# Mutations at the interface between a minibinder and Cas1

The target is bacterial Cas1, the CRISPR-associated protein that helps insert new spacers into CRISPR arrays.

Target sequence: MRFRGRSRRPPLDPVNALLSFLYTLLTHDCRSAAEAVGLDPAVGFLHRDRPGRPSLALDLMEELRPVLADRLALSLINRRQLGARDFETRDGGAVTMTDDGRRTLLTAWQARKREELVHPFLGEKAPLGLVPYIQAQMLSRHLRGDLDAYPPWFWR

The site is mostly helical, with a short stretch of strand and some loop residues, and it mixes nonpolar and charged side chains. An 82-residue minibinder meets it mainly through its own helices 2 and 3.

Starting binder: MSFREELEEKLDEALKEILRIAENKSLTEEEALFESLRVLSKLYFKIAGEVETIEEDMIQSELFTQAIFRMFDIVEEVKRAQ

This is the structural model for those sequences.
Amino acid sequence: MRFRGRSRRPPLDPVNALLSFLYTLLTHDCRSAAEAVGLDPAVGFLHRDRPGRPSLALDLMEELRPVLADRLALSLINRRQLGARDFETRDGGAVTMTDDGRRTLLTAWQARKREELVHPFLGEKAPLGLVPYIQAQMLSRHLRGDLDAYPPWFWR
Amino acid sequence: MSFREELEEKLDEALKEILRIAENKSLTEEEALFESLRVLSKLYFKIAGEVETIEEDMIQSELFTQAIFRMFDIVEEVKRAQ
């Protein structure tokens, strides 16, 4: 399956509706982290954007999407935590989540963000939900010359 | 009180605790950072269980971003002064 997002289109099936919702939540987390560092758009090394765009947010999205969105979406479907009744077809054929489906998803999203992993640079446990902010701070310090090397993402 | 105001109040309390951790001269900068991160992680666990809306999720993101950045700044500033 191949995604090439030139523009956003309404999702036409439940899996894409679920992913679209999770990507919206993740984008907000990553934009918050990028804005807090106040980075020059020209220093987005992983995703070179046009001048004036925050490329750090795109870099964080690319690194975190599998862990915080894609795996969660598959887990919810495979474990039947979301089912057909959590989606509805809207006028024009777009598939959206019901209010109850969105509530279930938000609860799972928050539970995913509470899961801990050992941060490779810090050597300590941290919730996944804090990782975007920690990584943004470490990148900011690296770019200021206060950190000799930017710790790489160690997501599998 | 709104979700934002309650979270701001709890984060203010957490940052005061982080300042006390940083001022503890028996801790290295790395040790102070780890203990401070535990303070924010504990609060994060509690707040994540209380988030019920997309707006609250976005507020959580905004405020914890600020808190993480303040944590690093507090620990660095205090430890460099020691």

Every structure and effect on binding described here comes from computation, not measurement. Each variant is made from, and compared with, the best design so far, called the template. All mutations are in the binder.

1. F69Y+F72E makes predicted binding much weaker. In the template, these helix 3 phenylalanines lie against the target, F69 on A36, A136 and Q137, and F72 on Q137 and R141. The variant cannot be placed reliably, and the effects of the added hydroxyl and the new charge cannot be separated.

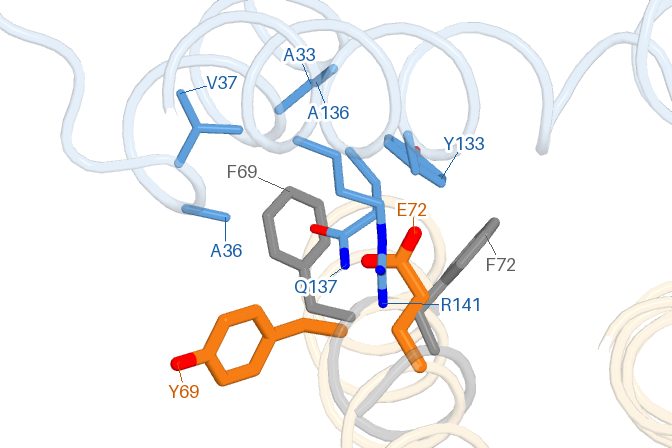
F69Y+F72E overlaid on the template's pose near Cas1 A36, Q137 and R141, with old side chains gray, new ones orange and target residues blue. In every panel, a dashed line is a polar contact in that particular model; only those that persist from model to model count as bonds in the text.

2. With F72H alone, predicted affinity falls sharply. No dependable model of the complex emerges. Histidine keeps a flat ring but is smaller and more polar, which suggests that the surface formed by Cas1 Q137 and R141 prefers a larger, greasier partner.

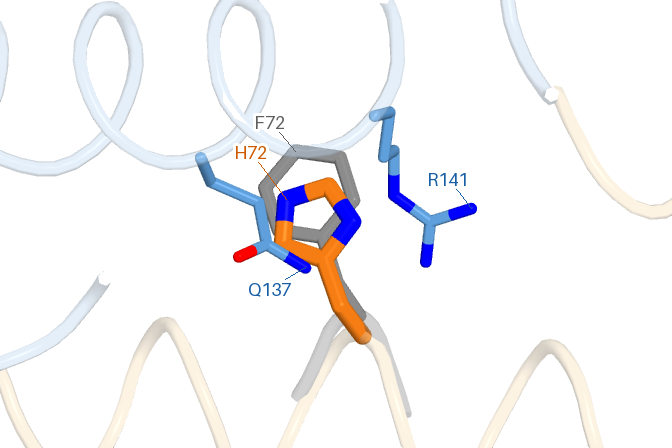
F72H laid onto the template's pose, beside Cas1 Q137 and R141.

3. F72W is expected to enhance affinity greatly, and this variant becomes the template. The indole rests on target Q137 and R141 as the phenyl ring did, probably covering more of their aliphatic stems. Elsewhere, the backbone of binder F45 gains a hydrogen bond to Cas1 R114, while binder R80 approaches the like-charged R141.

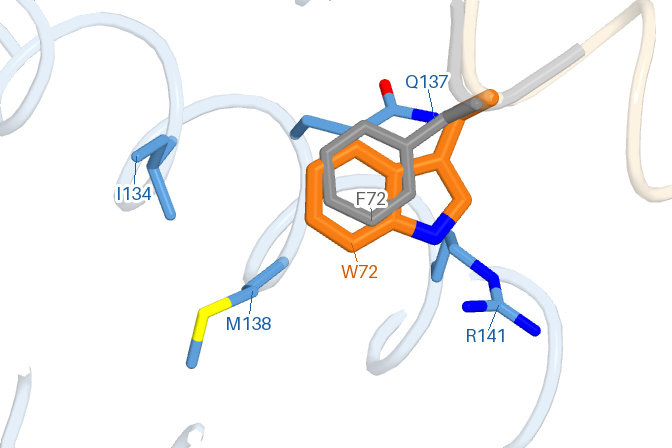
F72W with Cas1 I134, Q137, M138 and R141.

4. Predicted affinity decreases steeply with I54G. The isoleucine on helix 3 sits against target F21, whereas glycine only grazes target L106. Binder D73 gains a salt bridge to Cas1 R144, but the F45 hydrogen bond goes and binder I68 leaves Cas1 L130. Lost nonpolar contact and a more flexible helix are both plausible causes.

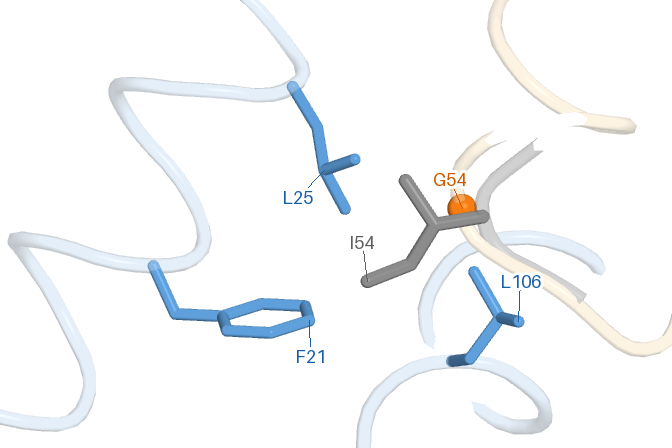
I54G near target F21, L25 and L106.

5. The Q60W+W72L variant is expected to be a much weaker binder. It replaces a glutamine that hydrogen-bonds to Cas1 Q110 and removes the ring covering Cas1 Q137 and R141. Its position on the target is uncertain, and either mutation could be responsible.

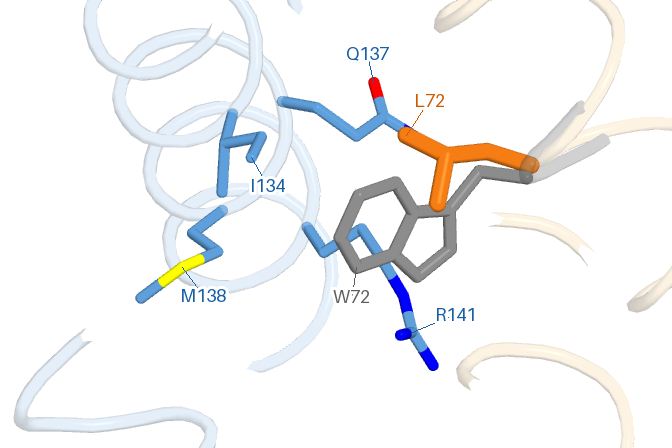
W72L superimposed on the template's pose, with Cas1 I134, Q137, M138 and R141.

6. For Y44W, predicted binding is far weaker. The tyrosine on helix 2 nestles among target K113, P127, G129 and L130, and the tryptophan variant finds no convincing placement. A spot this close to a proline and a glycine may lack room for the wider ring.

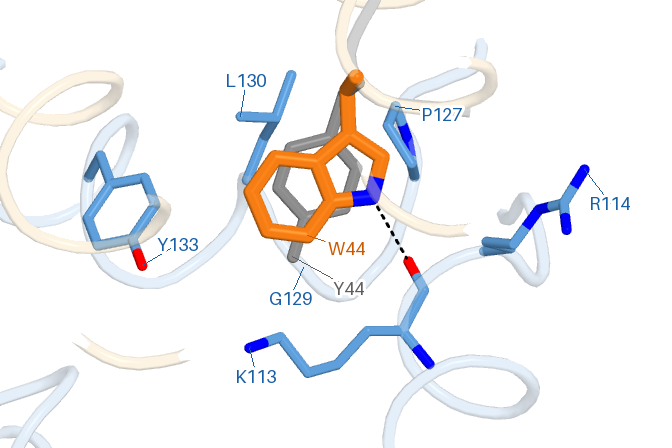
Y44W amid Cas1 K113, P127, G129 and L130.

7. L37F is expected to reduce affinity substantially. Leucine on helix 2 touches target I134, and phenylalanine reaches both I134 and L122. However, binder I68 loses its own contact with I134, and the F45 hydrogen bond disappears, so the ring seems to fit at its neighbours' expense.

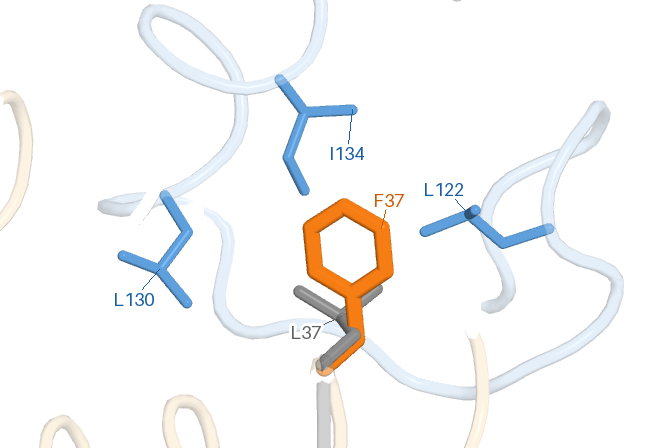
L37F beside target L122, L130 and I134.

8. Predicted affinity falls with E62A. Glutamate and alanine alike only skim Cas1 S32 from helix 3. The other change, binder R80 moving away from target R141, should if anything relieve repulsion, so the contacts do not explain this result.

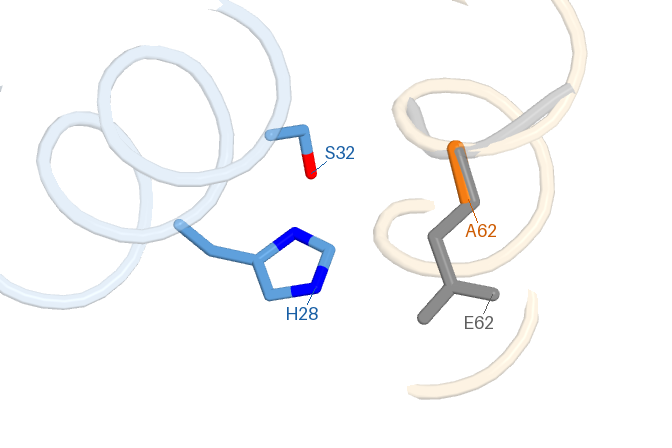
E62A with Cas1 H28 and S32.

9. R38N brings a large decrease in predicted affinity. The arginine reaches from helix 2 to form a salt bridge with E124 on the target's strand, while the short, neutral asparagine holds no lasting contact. Losing that charge pair is the likely cost, although the F45 hydrogen bond also goes.

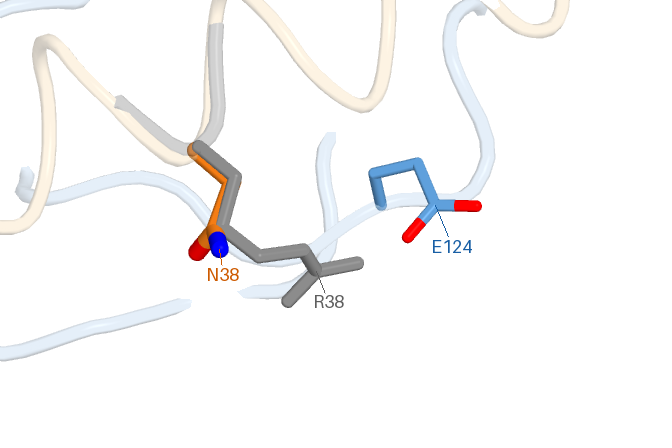
R38N and target E124.

10. F69N leaves predicted binding about the same, and the template is kept. The phenyl ring lies on Cas1 A36, V37, A136 and Q137. Asparagine stays against Q137 and hydrogen-bonds to it and to the A36 backbone, while binder T65 also picks up A36. These gains may offset the lost packing and the lost F45 hydrogen bond.

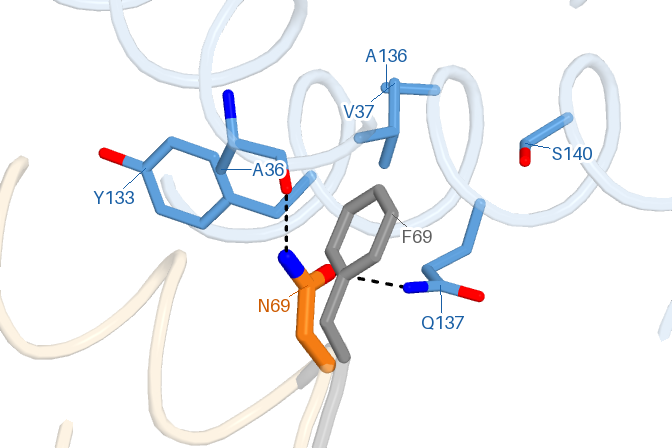
F69N among Cas1 A36, V37, A136 and Q137.

11. With F34R, predicted affinity rises, and the mutation is carried forward. Phenylalanine on helix 2 leans on target L122 and E124. Arginine keeps the E124 contact and hydrogen-bonds to the L122 backbone, and its positive charge probably suits the nearby carboxylate. Binder L37 now reaches E124 and W72 reaches L122, although F69 draws away from Cas1 A36, V37 and A136.

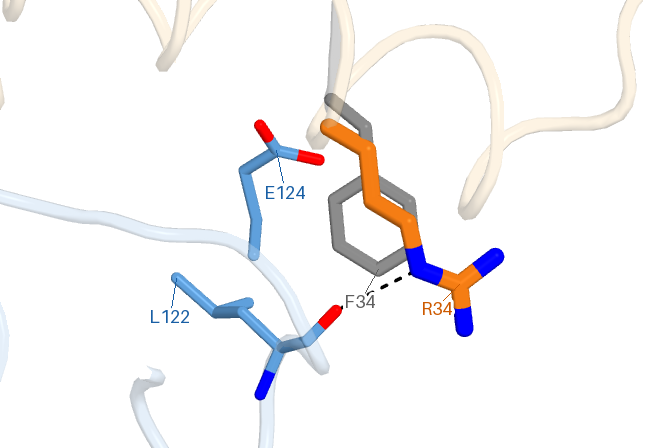
F34R next to target L122 and E124.

12. I54Y+T65A makes predicted binding stronger, and both mutations join the template. Where isoleucine met Cas1 F21, tyrosine spreads across F21, L25, R102 and L106 and hydrogen-bonds to the backbone of R102 and L106. Alanine at 65 touches target S32 and Y133 just as threonine did. The visible change is at 54, but neither mutation is tested alone, so the gain belongs to the pair.

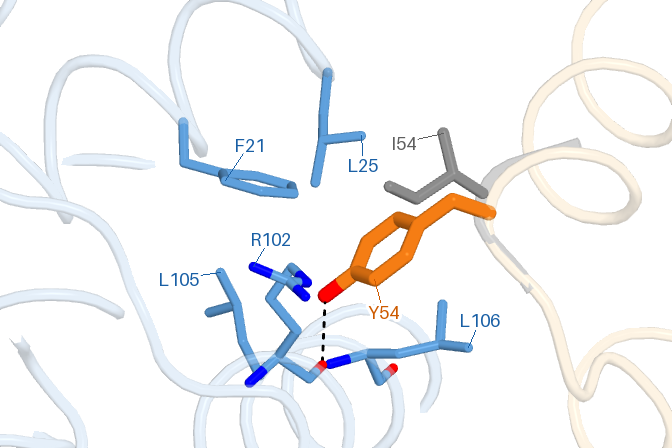
I54Y with Cas1 F21, L25, R102 and L106.

13. Predicted affinity is essentially unchanged by F64L, which is not retained. Leucine on helix 3 contacts target L130 and Y133 as phenylalanine does, suggesting that nonpolar bulk suffices here. Binder Y44 and F45 gain some packing, while I68 leaves L130 and Q60 loses a hydrogen bond to Cas1 K113.

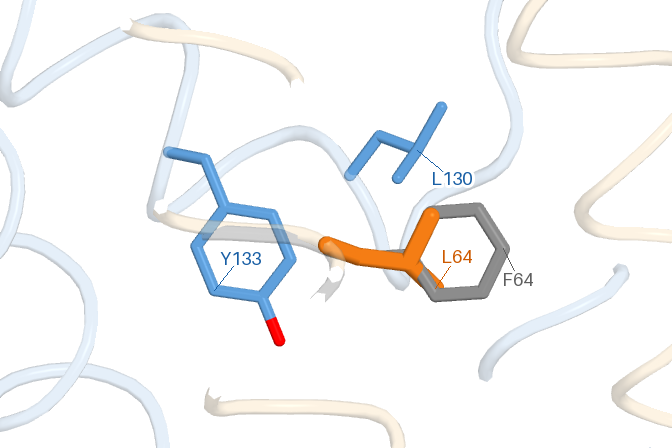
F64L against target L130 and Y133.

14. The reversion W72F is expected to bind about as well as the template, so tryptophan stays. Phenylalanine keeps Cas1 Q137, M138 and R141 but gives up L122 and I134. Binder L33 takes up the L122 contact and L37 reaches target A126, perhaps in compensation. The large advantage of tryptophan in variant 3 thus appears to depend on the rest of the sequence.

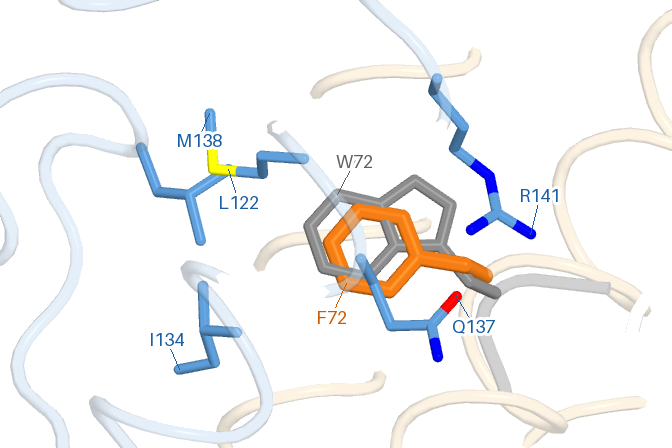
W72F with Cas1 L122, I134, Q137, M138 and R141.

15. Predicted binding is much weaker for S41F+S61L. In the template, S41 sits against target P127, and S61 hydrogen-bonds to target D29 and Y133. The variant yields no trustworthy complex. Crowding at either position, or loss of the hydroxyl at 61, could account for that.

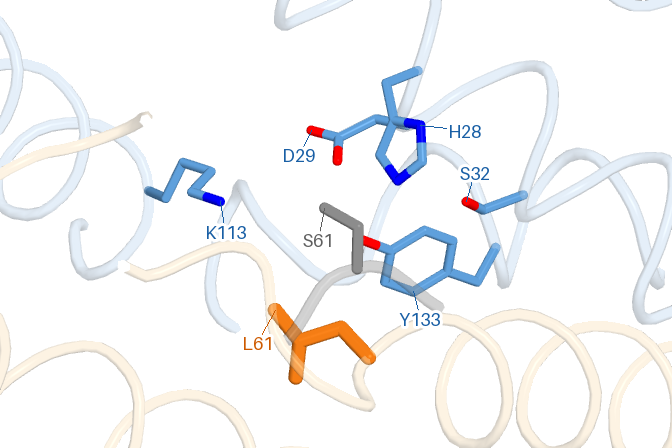
S61L overlaid on the template's pose, near Cas1 H28, D29 and Y133.

16. A48S has little effect on predicted affinity and is not carried forward. Alanine on helix 2 rests on Cas1 R114, and serine adds hydrogen bonds to R114 and Q110, while binder Q60 loses its bond to target K113. The new bonds may do no more than repay that loss and the cost of shedding water.

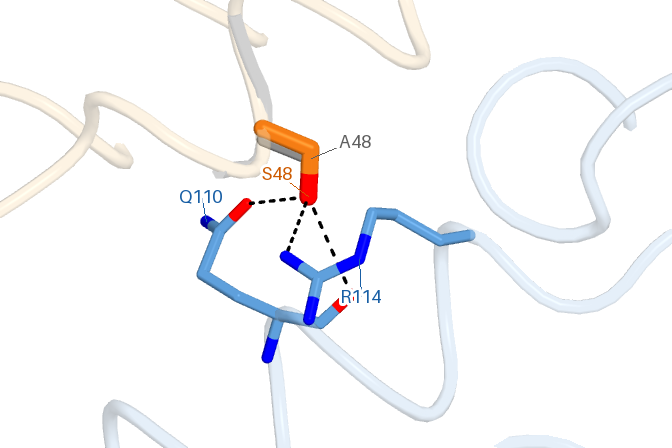
A48S beside target Q110 and R114.

17. S61Y+W72Q is expected to reduce affinity severely. Tyrosine at 61 still engages Cas1 D29 and Y133 and adds K113, but glutamine at 72 retains only Q137 from the broad target patch under the tryptophan. Binder Y54 also loses its hold on Cas1 R102. Uncovering that patch would fit the other results at 72, though the bulk at 61 may contribute.

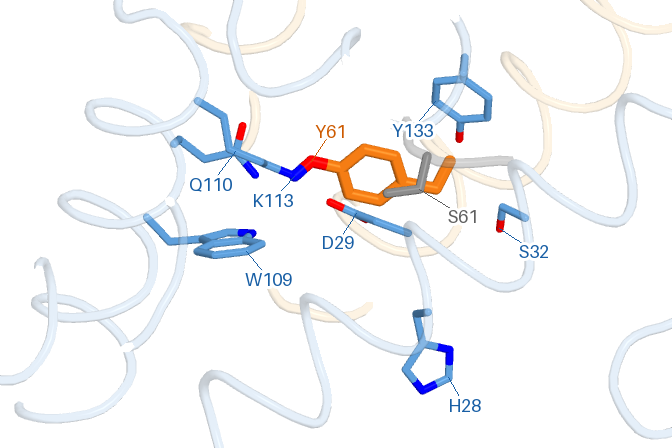
S61Y among Cas1 D29, K113 and Y133.

The best design overall is variant 12, which carries F34R+I54Y+T65A+F72W. Its predicted binding is far stronger than that of the starting design, and its interface is modelled with confidence.

Final binder: MSFREELEEKLDEALKEILRIAENKSLTEEEALRESLRVLSKLYFKIAGEVETYEEDMIQSELFAQAIFRMWDIVEEVKRAQ

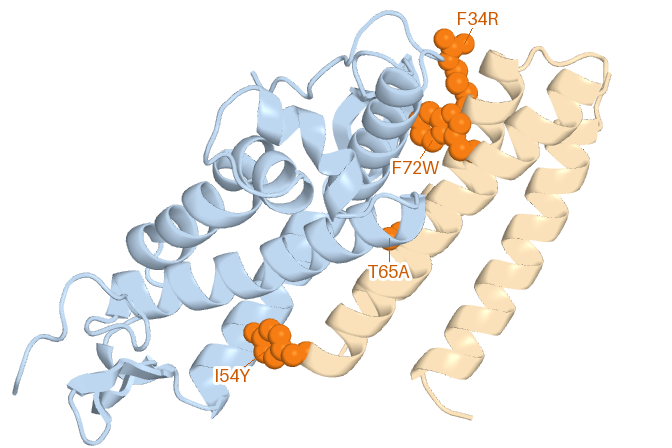
The final complex, with Cas1 pale blue, the binder pale orange and the side chains that differ from the start as orange spheres.

The predictions favor a binder with large aromatic side chains toward both ends of the contact face of helix 3. Position 72 is best served by tryptophan or phenylalanine over Cas1 Q137, M138 and R141. Position 54 wants bulk against Cas1 F21, and tyrosine, tested together with alanine at 65, also reaches the target backbone. Between them, binder D57, Q60 and S61 form a polar network with Cas1 D29, W109, Q110, K113 and Y133. Enlarging 60 or 61 looks risky, although each was tried only alongside another mutation.

On helix 2, the predictions favor arginines at 34 and 38 facing Cas1 E124, leucine at 37 and tyrosine at 44. There is more freedom elsewhere: serine at 48, leucine at 64 and asparagine at 69 are each tolerated. The changes to avoid, by these predictions, are histidine and probably other smaller or polar residues at 72, glycine at 54, extra bulk at 37 or 44, loss of the salt bridge at 38, and alanine at 62.